Scientist: The target is ArsD from Lactococcus, annotated as a repressor of the arsenical resistance operon. The site is a helical face with neighbouring strands and loops.

The target sequence is: MKIELLEEDIPEFSNEMMILTQVFATFKCGEDLQMARYNFKNQPEIFQNYPQVTQMLEKKDVLPLTLVDGEITLIGDYPTVEDLTEITGLSFQNLGCEEDCQDCSCQ

The starting antibody Fv is: VH: EVQLVQSGAEVKKPGASVKVSCKASGYTFTTSLLSWVRQAPGQRLEWMGYINPESGETKYNEKFTGRVTITRDTSASTAYMELSSLRSEDTAVYYCARTYGYYVVPFPFTLYYWGQGTLVTVSS VL: DIQMTQSPSSLSASVGDRVTITCRASQDIGNSLNWYQQKPGKAPKLLLYYPPYRPSGVPSRFSGSGSGTDYTLTISSLQPEDFATYFCQQPFSSPATFGGGTKVEIK

Computed backbone of the complex, before any changes:
């Protein structure tokens, strides 16, 4: 499963947004989950790989977008940790663990 | 308004111990991990460890193995850091700092709220 | 432990100048890098996290970039209140480690 978050600008700061940023930066679960986050202002060339997104941007106010295995799943809002749990079936507790863990967030 | 208020400056002799307090207000004390970080004069910051105030579980930087103990009193919304067997190189400003965690995470090292710092001077 | 090397250790610049500070990690840290600002006699303040994200109240003249091992803090137009020491920090693995700092002096 690949989850991609595409955003235009830097979001307003909150506890939830910082947790989301940490999940996308550090979370891995073996080969079963890949997570990536792309910012249009920072990495505009990456958006060329998403022609469906480019078409939607002509209609404005479509970012942020969440894609799951290439399919648009969330439009116009950032995913919550609860949204990601529902999509993946995984717990996003204990992020960045280096010791043995009892859930997938440490792997 | 989130505030972390630390105890006052201390002067200690080598071999003594020091215990610094950090009183939290403006949030529910048990919902966020709390770290201790020190800074010797003109030096970089060093992370010492954190405590989960809900469970009392701690994690320490191995550099301080056997010398640092982090505790809390949930009824007082206060965390404590005790450093034993003090040496002159332990002269530093000691900070408590609150990390983010809607969930409990073992590596919450993005430190957003900071105490005012506590100068500990170790002199022979 | 992951070593963080900052460059330069100090610099002098005029108000309005573009200032660039670099930070190198001893291994790949997965875009997990924080920047702190510290003024004399004060606690550090979180300036940027997981480039390019900014906490509330941090001016947009501060920007962060980089990936892998090499990271950059840029101040697009230096202001008098930006006189401070700047530290990078990896939050990627325990123990969290900080750079040696860059002192920014106003000419």

Colleague: Numbering runs sequentially along each chain. H: and L: mark the antibody's heavy and light chains, and unprefixed residues are the target's. Structures and binding effects here are all computed, not measured.

Scientist: What happens with H:Val104 to Leu in CDR-H3, plus L:Pro52 to Ile in CDR-L2?

Colleague: The pair is predicted to strengthen binding. H:Leu104 trades a backbone hydrogen bond with Asn94 for contact with Phe27, Cys29 and Cys104, while L:Ile52 meets Asn39 and Asn42 instead of Ile10. Leucine's longer reach may suit that nonpolar patch, though either change could be responsible. This becomes the working design.

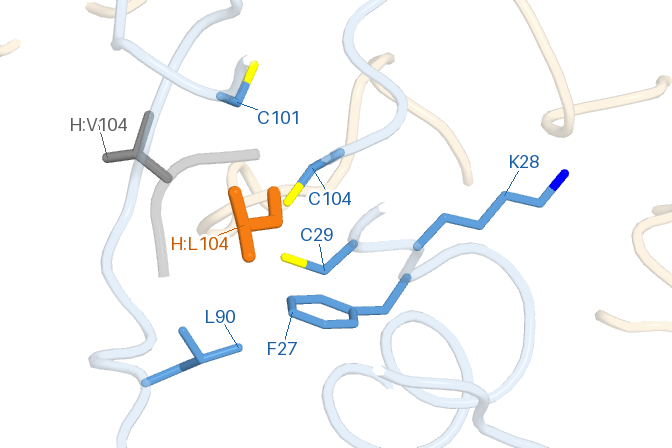
H:Val104 to Leu near Phe27, Cys29 and Cys104, with the old side chain gray, the new one orange and target residues blue. Only one of the repeated predictions is pictured each time, with dashes for its possible hydrogen bonds; the description keeps to bonds found in a majority of the models.

Scientist: And L:Asn31 to Asp in CDR-L1, with L:Pro55 to Met in CDR-L2?

Colleague: This mutant is predicted to strengthen binding. L:Asn31 only grazes Gln43, whereas the negative aspartate forms a salt bridge with Lys28. Methionine keeps proline's contact with Phe13. The charge pair is a plausible contributor, but the pose also shifts. Both changes carry forward.

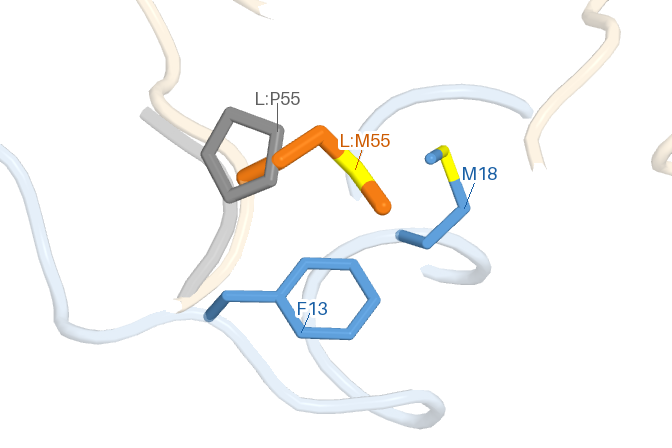
L:Pro55 to Met beside Phe13 and Met18.

Scientist: What about H:Pro106 to Val with L:Tyr50 to Ser?

Colleague: Together they are predicted to weaken binding. Valine sits more firmly against Thr26, but serine only brushes Thr21, where the tyrosine covers Thr21 and Ala25. Losing that ring, or proline's rigidity in CDR-H3, may be the cost. Neither change stays.

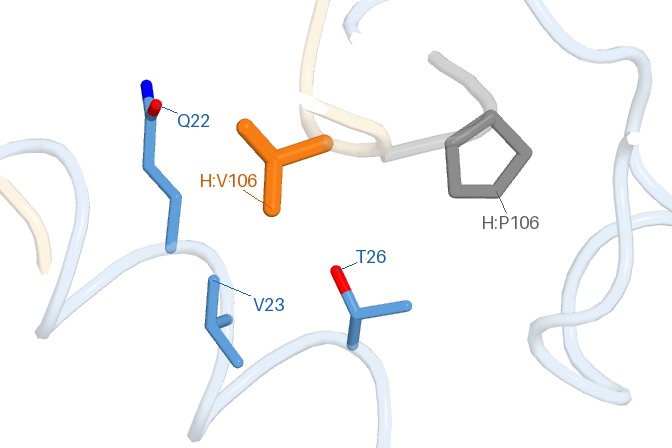
H:Pro106 to Val near Gln22, Val23 and Thr26.

Scientist: Suppose we take H:Phe107 to Trp and L:Ser56 to Asp?

Colleague: Predicted binding is essentially unchanged. The phenylalanine has no lasting contact, while tryptophan reaches Ala25, Thr26, Cys101 and Cys104. Aspartate lies against Phe13 as serine does. The added surface brings no net benefit, so the working design stands.

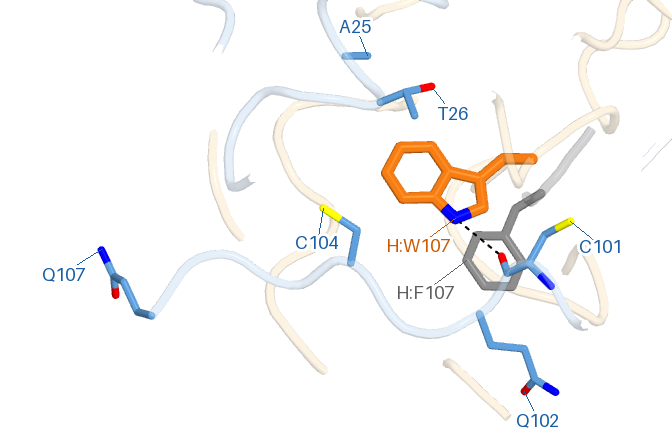
H:Phe107 to Trp near Ala25, Thr26, Cys101 and Cys104.

Scientist: How do L:Tyr50 to Trp and L:Tyr53 to Met fare?

Colleague: They are predicted to weaken binding greatly and are dropped. The mutant has no reliable placement, so its contacts are unknown. In the working design, L:Tyr53 hydrogen-bonds to Glu7 and Arg37 and rests against Pro11 and Thr21. Methionine lacks its hydroxyl and ring, and tryptophan might crowd Thr21 and Ala25.

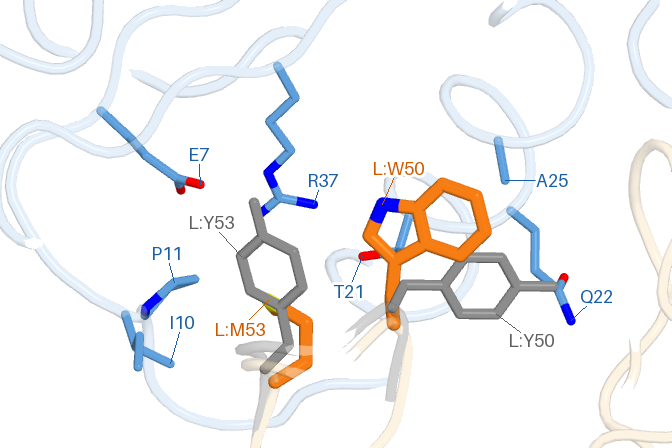
L:Tyr50 to Trp and L:Tyr53 to Met, with Glu7, Thr21, Ala25 and Arg37.

Scientist: What does H:Leu104 to Phe do alone?

Colleague: It leaves predicted binding about the same. Leucine by now nestles against Phe27, Leu90 and Phe92. In a shifted pose, the ring meets Phe92 and Gln93, and H:Tyr103 loses its packing against Gln93. This looks like an even exchange, and leucine stays.

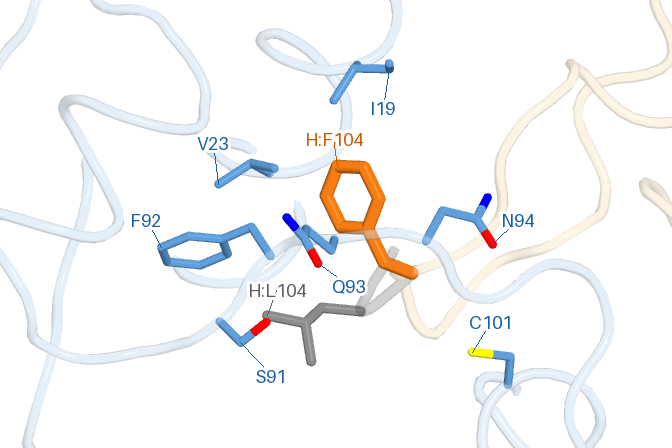
H:Leu104 to Phe near Phe92 and Gln93.

Scientist: And H:Leu104 to Ile, with H:Thr110 to Glu?

Colleague: No clear difference in binding is predicted. Isoleucine keeps Phe92 and exchanges Phe27 and Leu90 for Ile19. Glutamate leans on Met18 and hydrogen-bonds to Gln22, both of which threonine merely skims. Burying a charge might offset that bond. Neither is adopted.

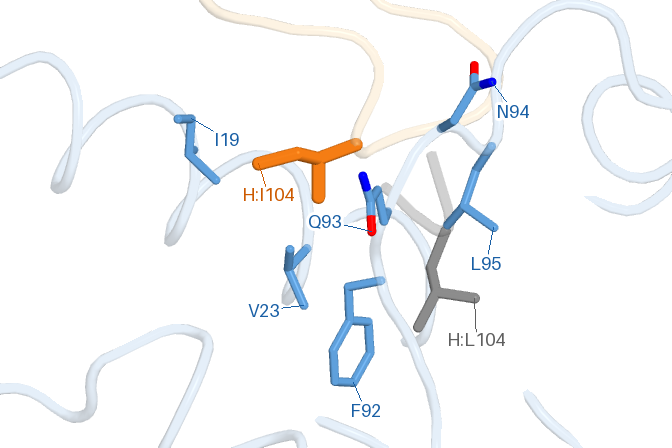
H:Leu104 to Ile near Ile19 and Phe92.

Scientist: What about H:Tyr100 to Phe in CDR-H3?

Colleague: That single change is predicted to strengthen binding. Tyrosine contacts Met18, while phenylalanine spans Asn15, Met18 and Ile19 and adds a backbone hydrogen bond to Gln22. Without the hydroxyl, the ring probably settles better against this partly nonpolar helix. It joins the working design.

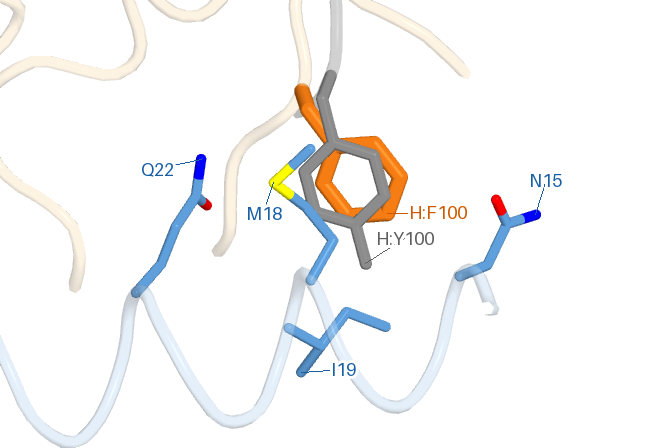
H:Tyr100 to Phe beside Asn15, Met18, Ile19 and Gln22.

Scientist: How does L:Ser32 to Phe in CDR-L1 turn out?

Colleague: It is predicted to weaken binding, so serine stays. The ring presses against Ala25, which serine hardly reaches, but the pose moves. Despite new contacts elsewhere, H:Tyr102 loses Gln93, H:Leu104 loses Phe92 and H:Thr110 loses Met18. The bulk seems to displace CDR-H3.

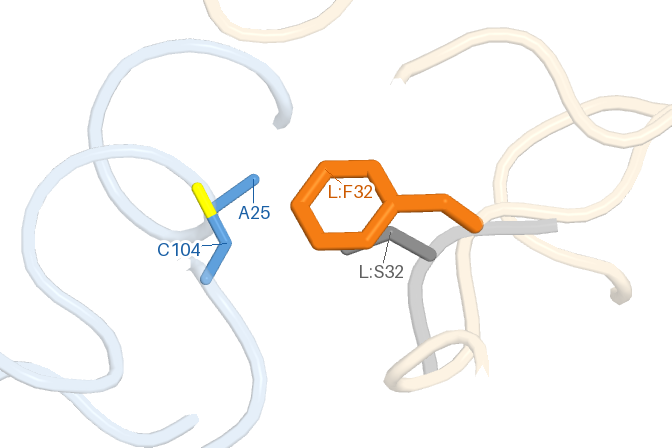
L:Ser32 to Phe near Ala25 and Cys104.

Scientist: What if H:Tyr112 and L:Gly30 both change to Arg?

Colleague: That mutant is predicted to weaken binding sharply and is set aside. Both original residues make only glancing contact. H:Arg112 meets Phe13 and hydrogen-bonds to Asn15, and L:Arg30 makes a backbone hydrogen bond to Lys28. However, H:Phe100 loses its Gln22 bond, and H:Tyr102 leaves Ile19 and Gln93. Positive charge beside Lys28 may also be unfavorable.

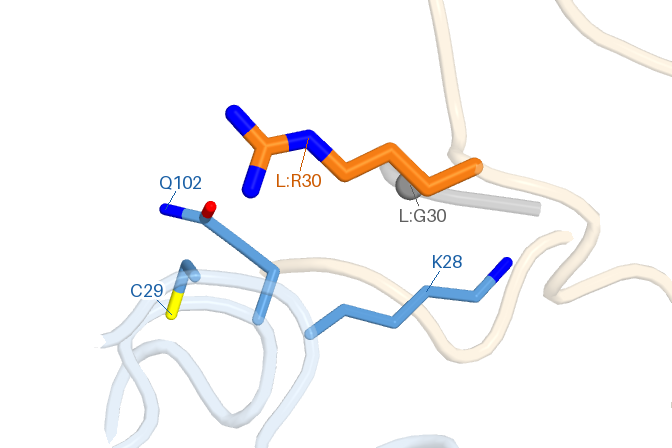
L:Gly30 to Arg near Lys28, Cys29 and Gln102.

Scientist: And H:Tyr103 to Glu, combined with L:Ser32 to Phe?

Colleague: The combination is predicted to weaken binding greatly, more than L:Phe32 alone, which implicates the glutamate. L:Phe32 again meets Ala25, while the backbone hydrogen bond at H:103 moves from Gln93 to Leu95. The Gln22 bond goes, as do H:Tyr102's Ile19 and Gln93 contacts, suggesting an unseated loop. Neither change is kept.

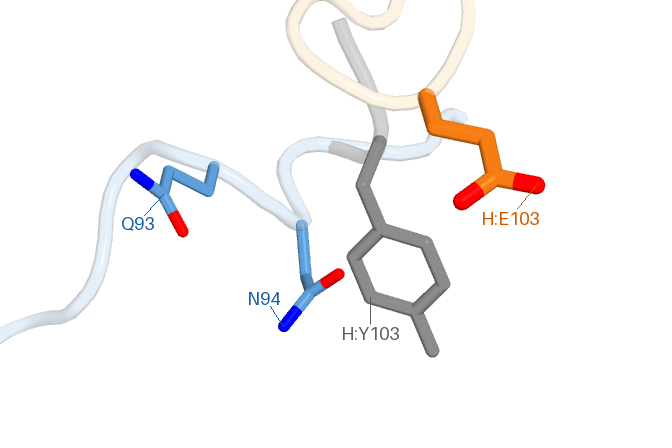
H:Tyr103 to Glu near Gln93 and Asn94.

Scientist: What comes of H:Tyr102 to Phe with L:Gly30 to Glu?

Colleague: These changes are predicted to weaken binding and are left out. Tyrosine touches Ile19, Phe92, Gln93 and Asn94, but phenylalanine retains only Asn94. L:Glu30 forms a salt bridge with Lys28 while L:Asp31 loses its own, so the acids seem to compete for one partner.

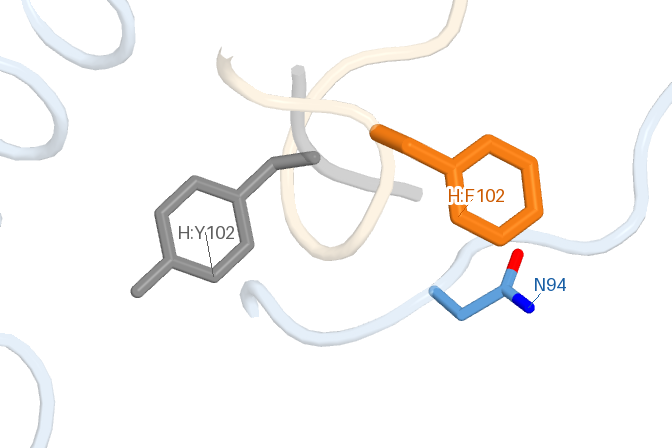
H:Tyr102 to Phe beside Asn94.

Scientist: How about L:Tyr50 to Phe with L:Ser56 to Asp?

Colleague: Predicted binding holds about level. Phenylalanine keeps Thr21, Gln22 and Ala25, suggesting the hydroxyl is dispensable, and aspartate keeps Phe13. H:Phe100's Gln22 bond and H:Tyr102's Ile19 contact disappear too, so those losses alone may not explain other mutants' declines. The working design remains.

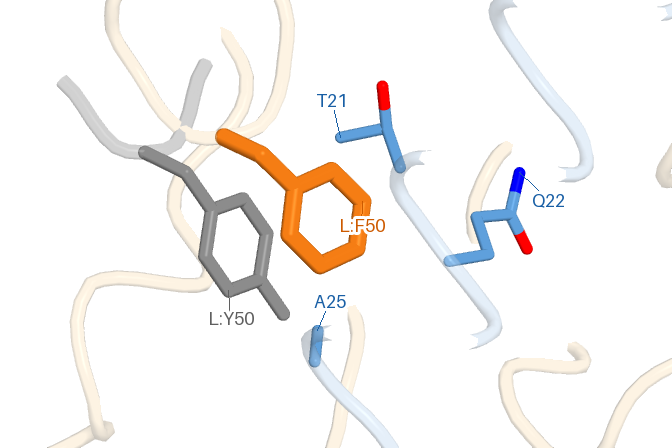
L:Tyr50 to Phe beside Thr21, Gln22 and Ala25.

Scientist: And H:Tyr112 to Asn with L:Met55 to Leu?

Colleague: This pair is predicted to weaken binding severely, so both are discarded. Asparagine loses tyrosine's faint touch on Asn15, leucine keeps Phe13, and the shifted pose lacks the Gln22 bond. Those contacts hardly explain so large an effect. H:Tyr112 might support the antibody's own loop structure.

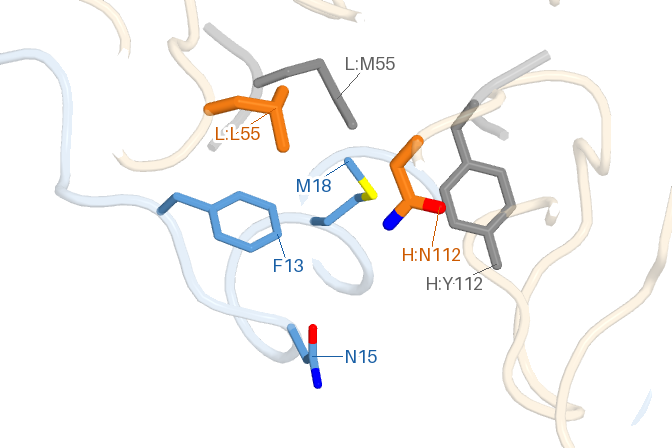
L:Met55 to Leu and H:Tyr112 to Asn near Phe13, Asn15 and Met18.

Scientist: What about L:Arg54 to Val with L:Ser56 to Ile?

Colleague: They are predicted to weaken binding and are not retained. Valine skirts Ile10 and Phe13 as arginine does, and isoleucine keeps serine's Phe13 contact. The pose shifts, costing the Gln22 bond and H:Tyr102's Gln93 contact, but the local contacts offer no clear cause.

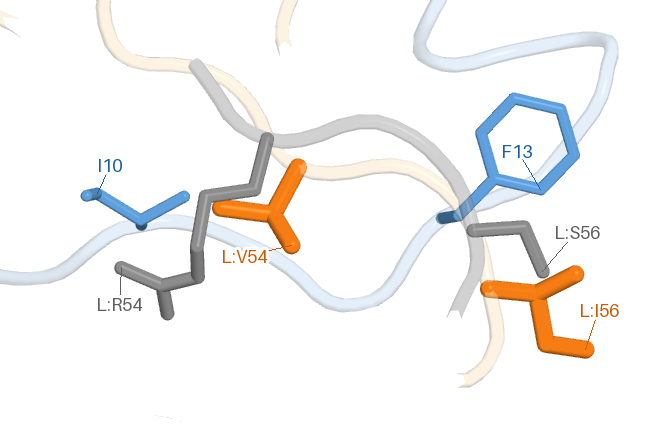
L:Arg54 to Val and L:Ser56 to Ile near Ile10 and Phe13.

Scientist: Which design is best overall?

Colleague: The one carrying H:Phe100, H:Leu104, L:Asp31, L:Ile52 and L:Met55. It is predicted to bind far more strongly than the start, with moderate confidence in the modelled interface.

Its sequence is: VH: EVQLVQSGAEVKKPGASVKVSCKASGYTFTTSLLSWVRQAPGQRLEWMGYINPESGETKYNEKFTGRVTITRDTSASTAYMELSSLRSEDTAVYYCARTFGYYLVPFPFTLYYWGQGTLVTVSS VL: DIQMTQSPSSLSASVGDRVTITCRASQDIGDSLNWYQQKPGKAPKLLLYYPIYRMSGVPSRFSGSGSGTDYTLTISSLQPEDFATYFCQQPFSSPATFGGGTKVEIK

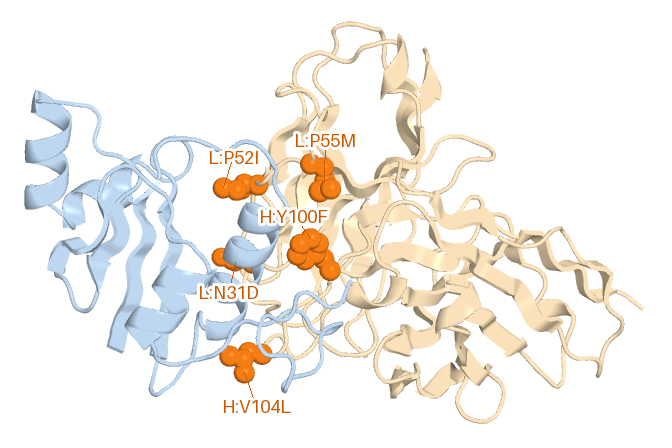
The whole final complex, with the target pale blue, the binder pale orange and side chains that differ from the start as orange spheres.

Scientist: So what does this target want from a binder?

Colleague: The predictions favor aromatic cover along the helix: phenylalanine at H:100 against Met18 and Ile19, with framework L:Tyr49 and tyrosine or phenylalanine at L:50 around Thr21. They favor keeping L:Tyr53 bonded to Glu7 and Arg37, and H:Tyr102 and H:Tyr103 along the Gln93 loop. A sizeable hydrophobic side chain suits H:104 near Phe92, a single acid at L:31 suits Lys28, and L:Ile52 and L:Met55 cover Ile10 and Phe13.

They disfavor bulk at L:32 and, alongside it, glutamate at H:103. Charge at L:30, serine at L:50 and replacing L:Tyr53, L:Arg54 or H:Tyr112 also look risky, though that evidence comes only from paired changes.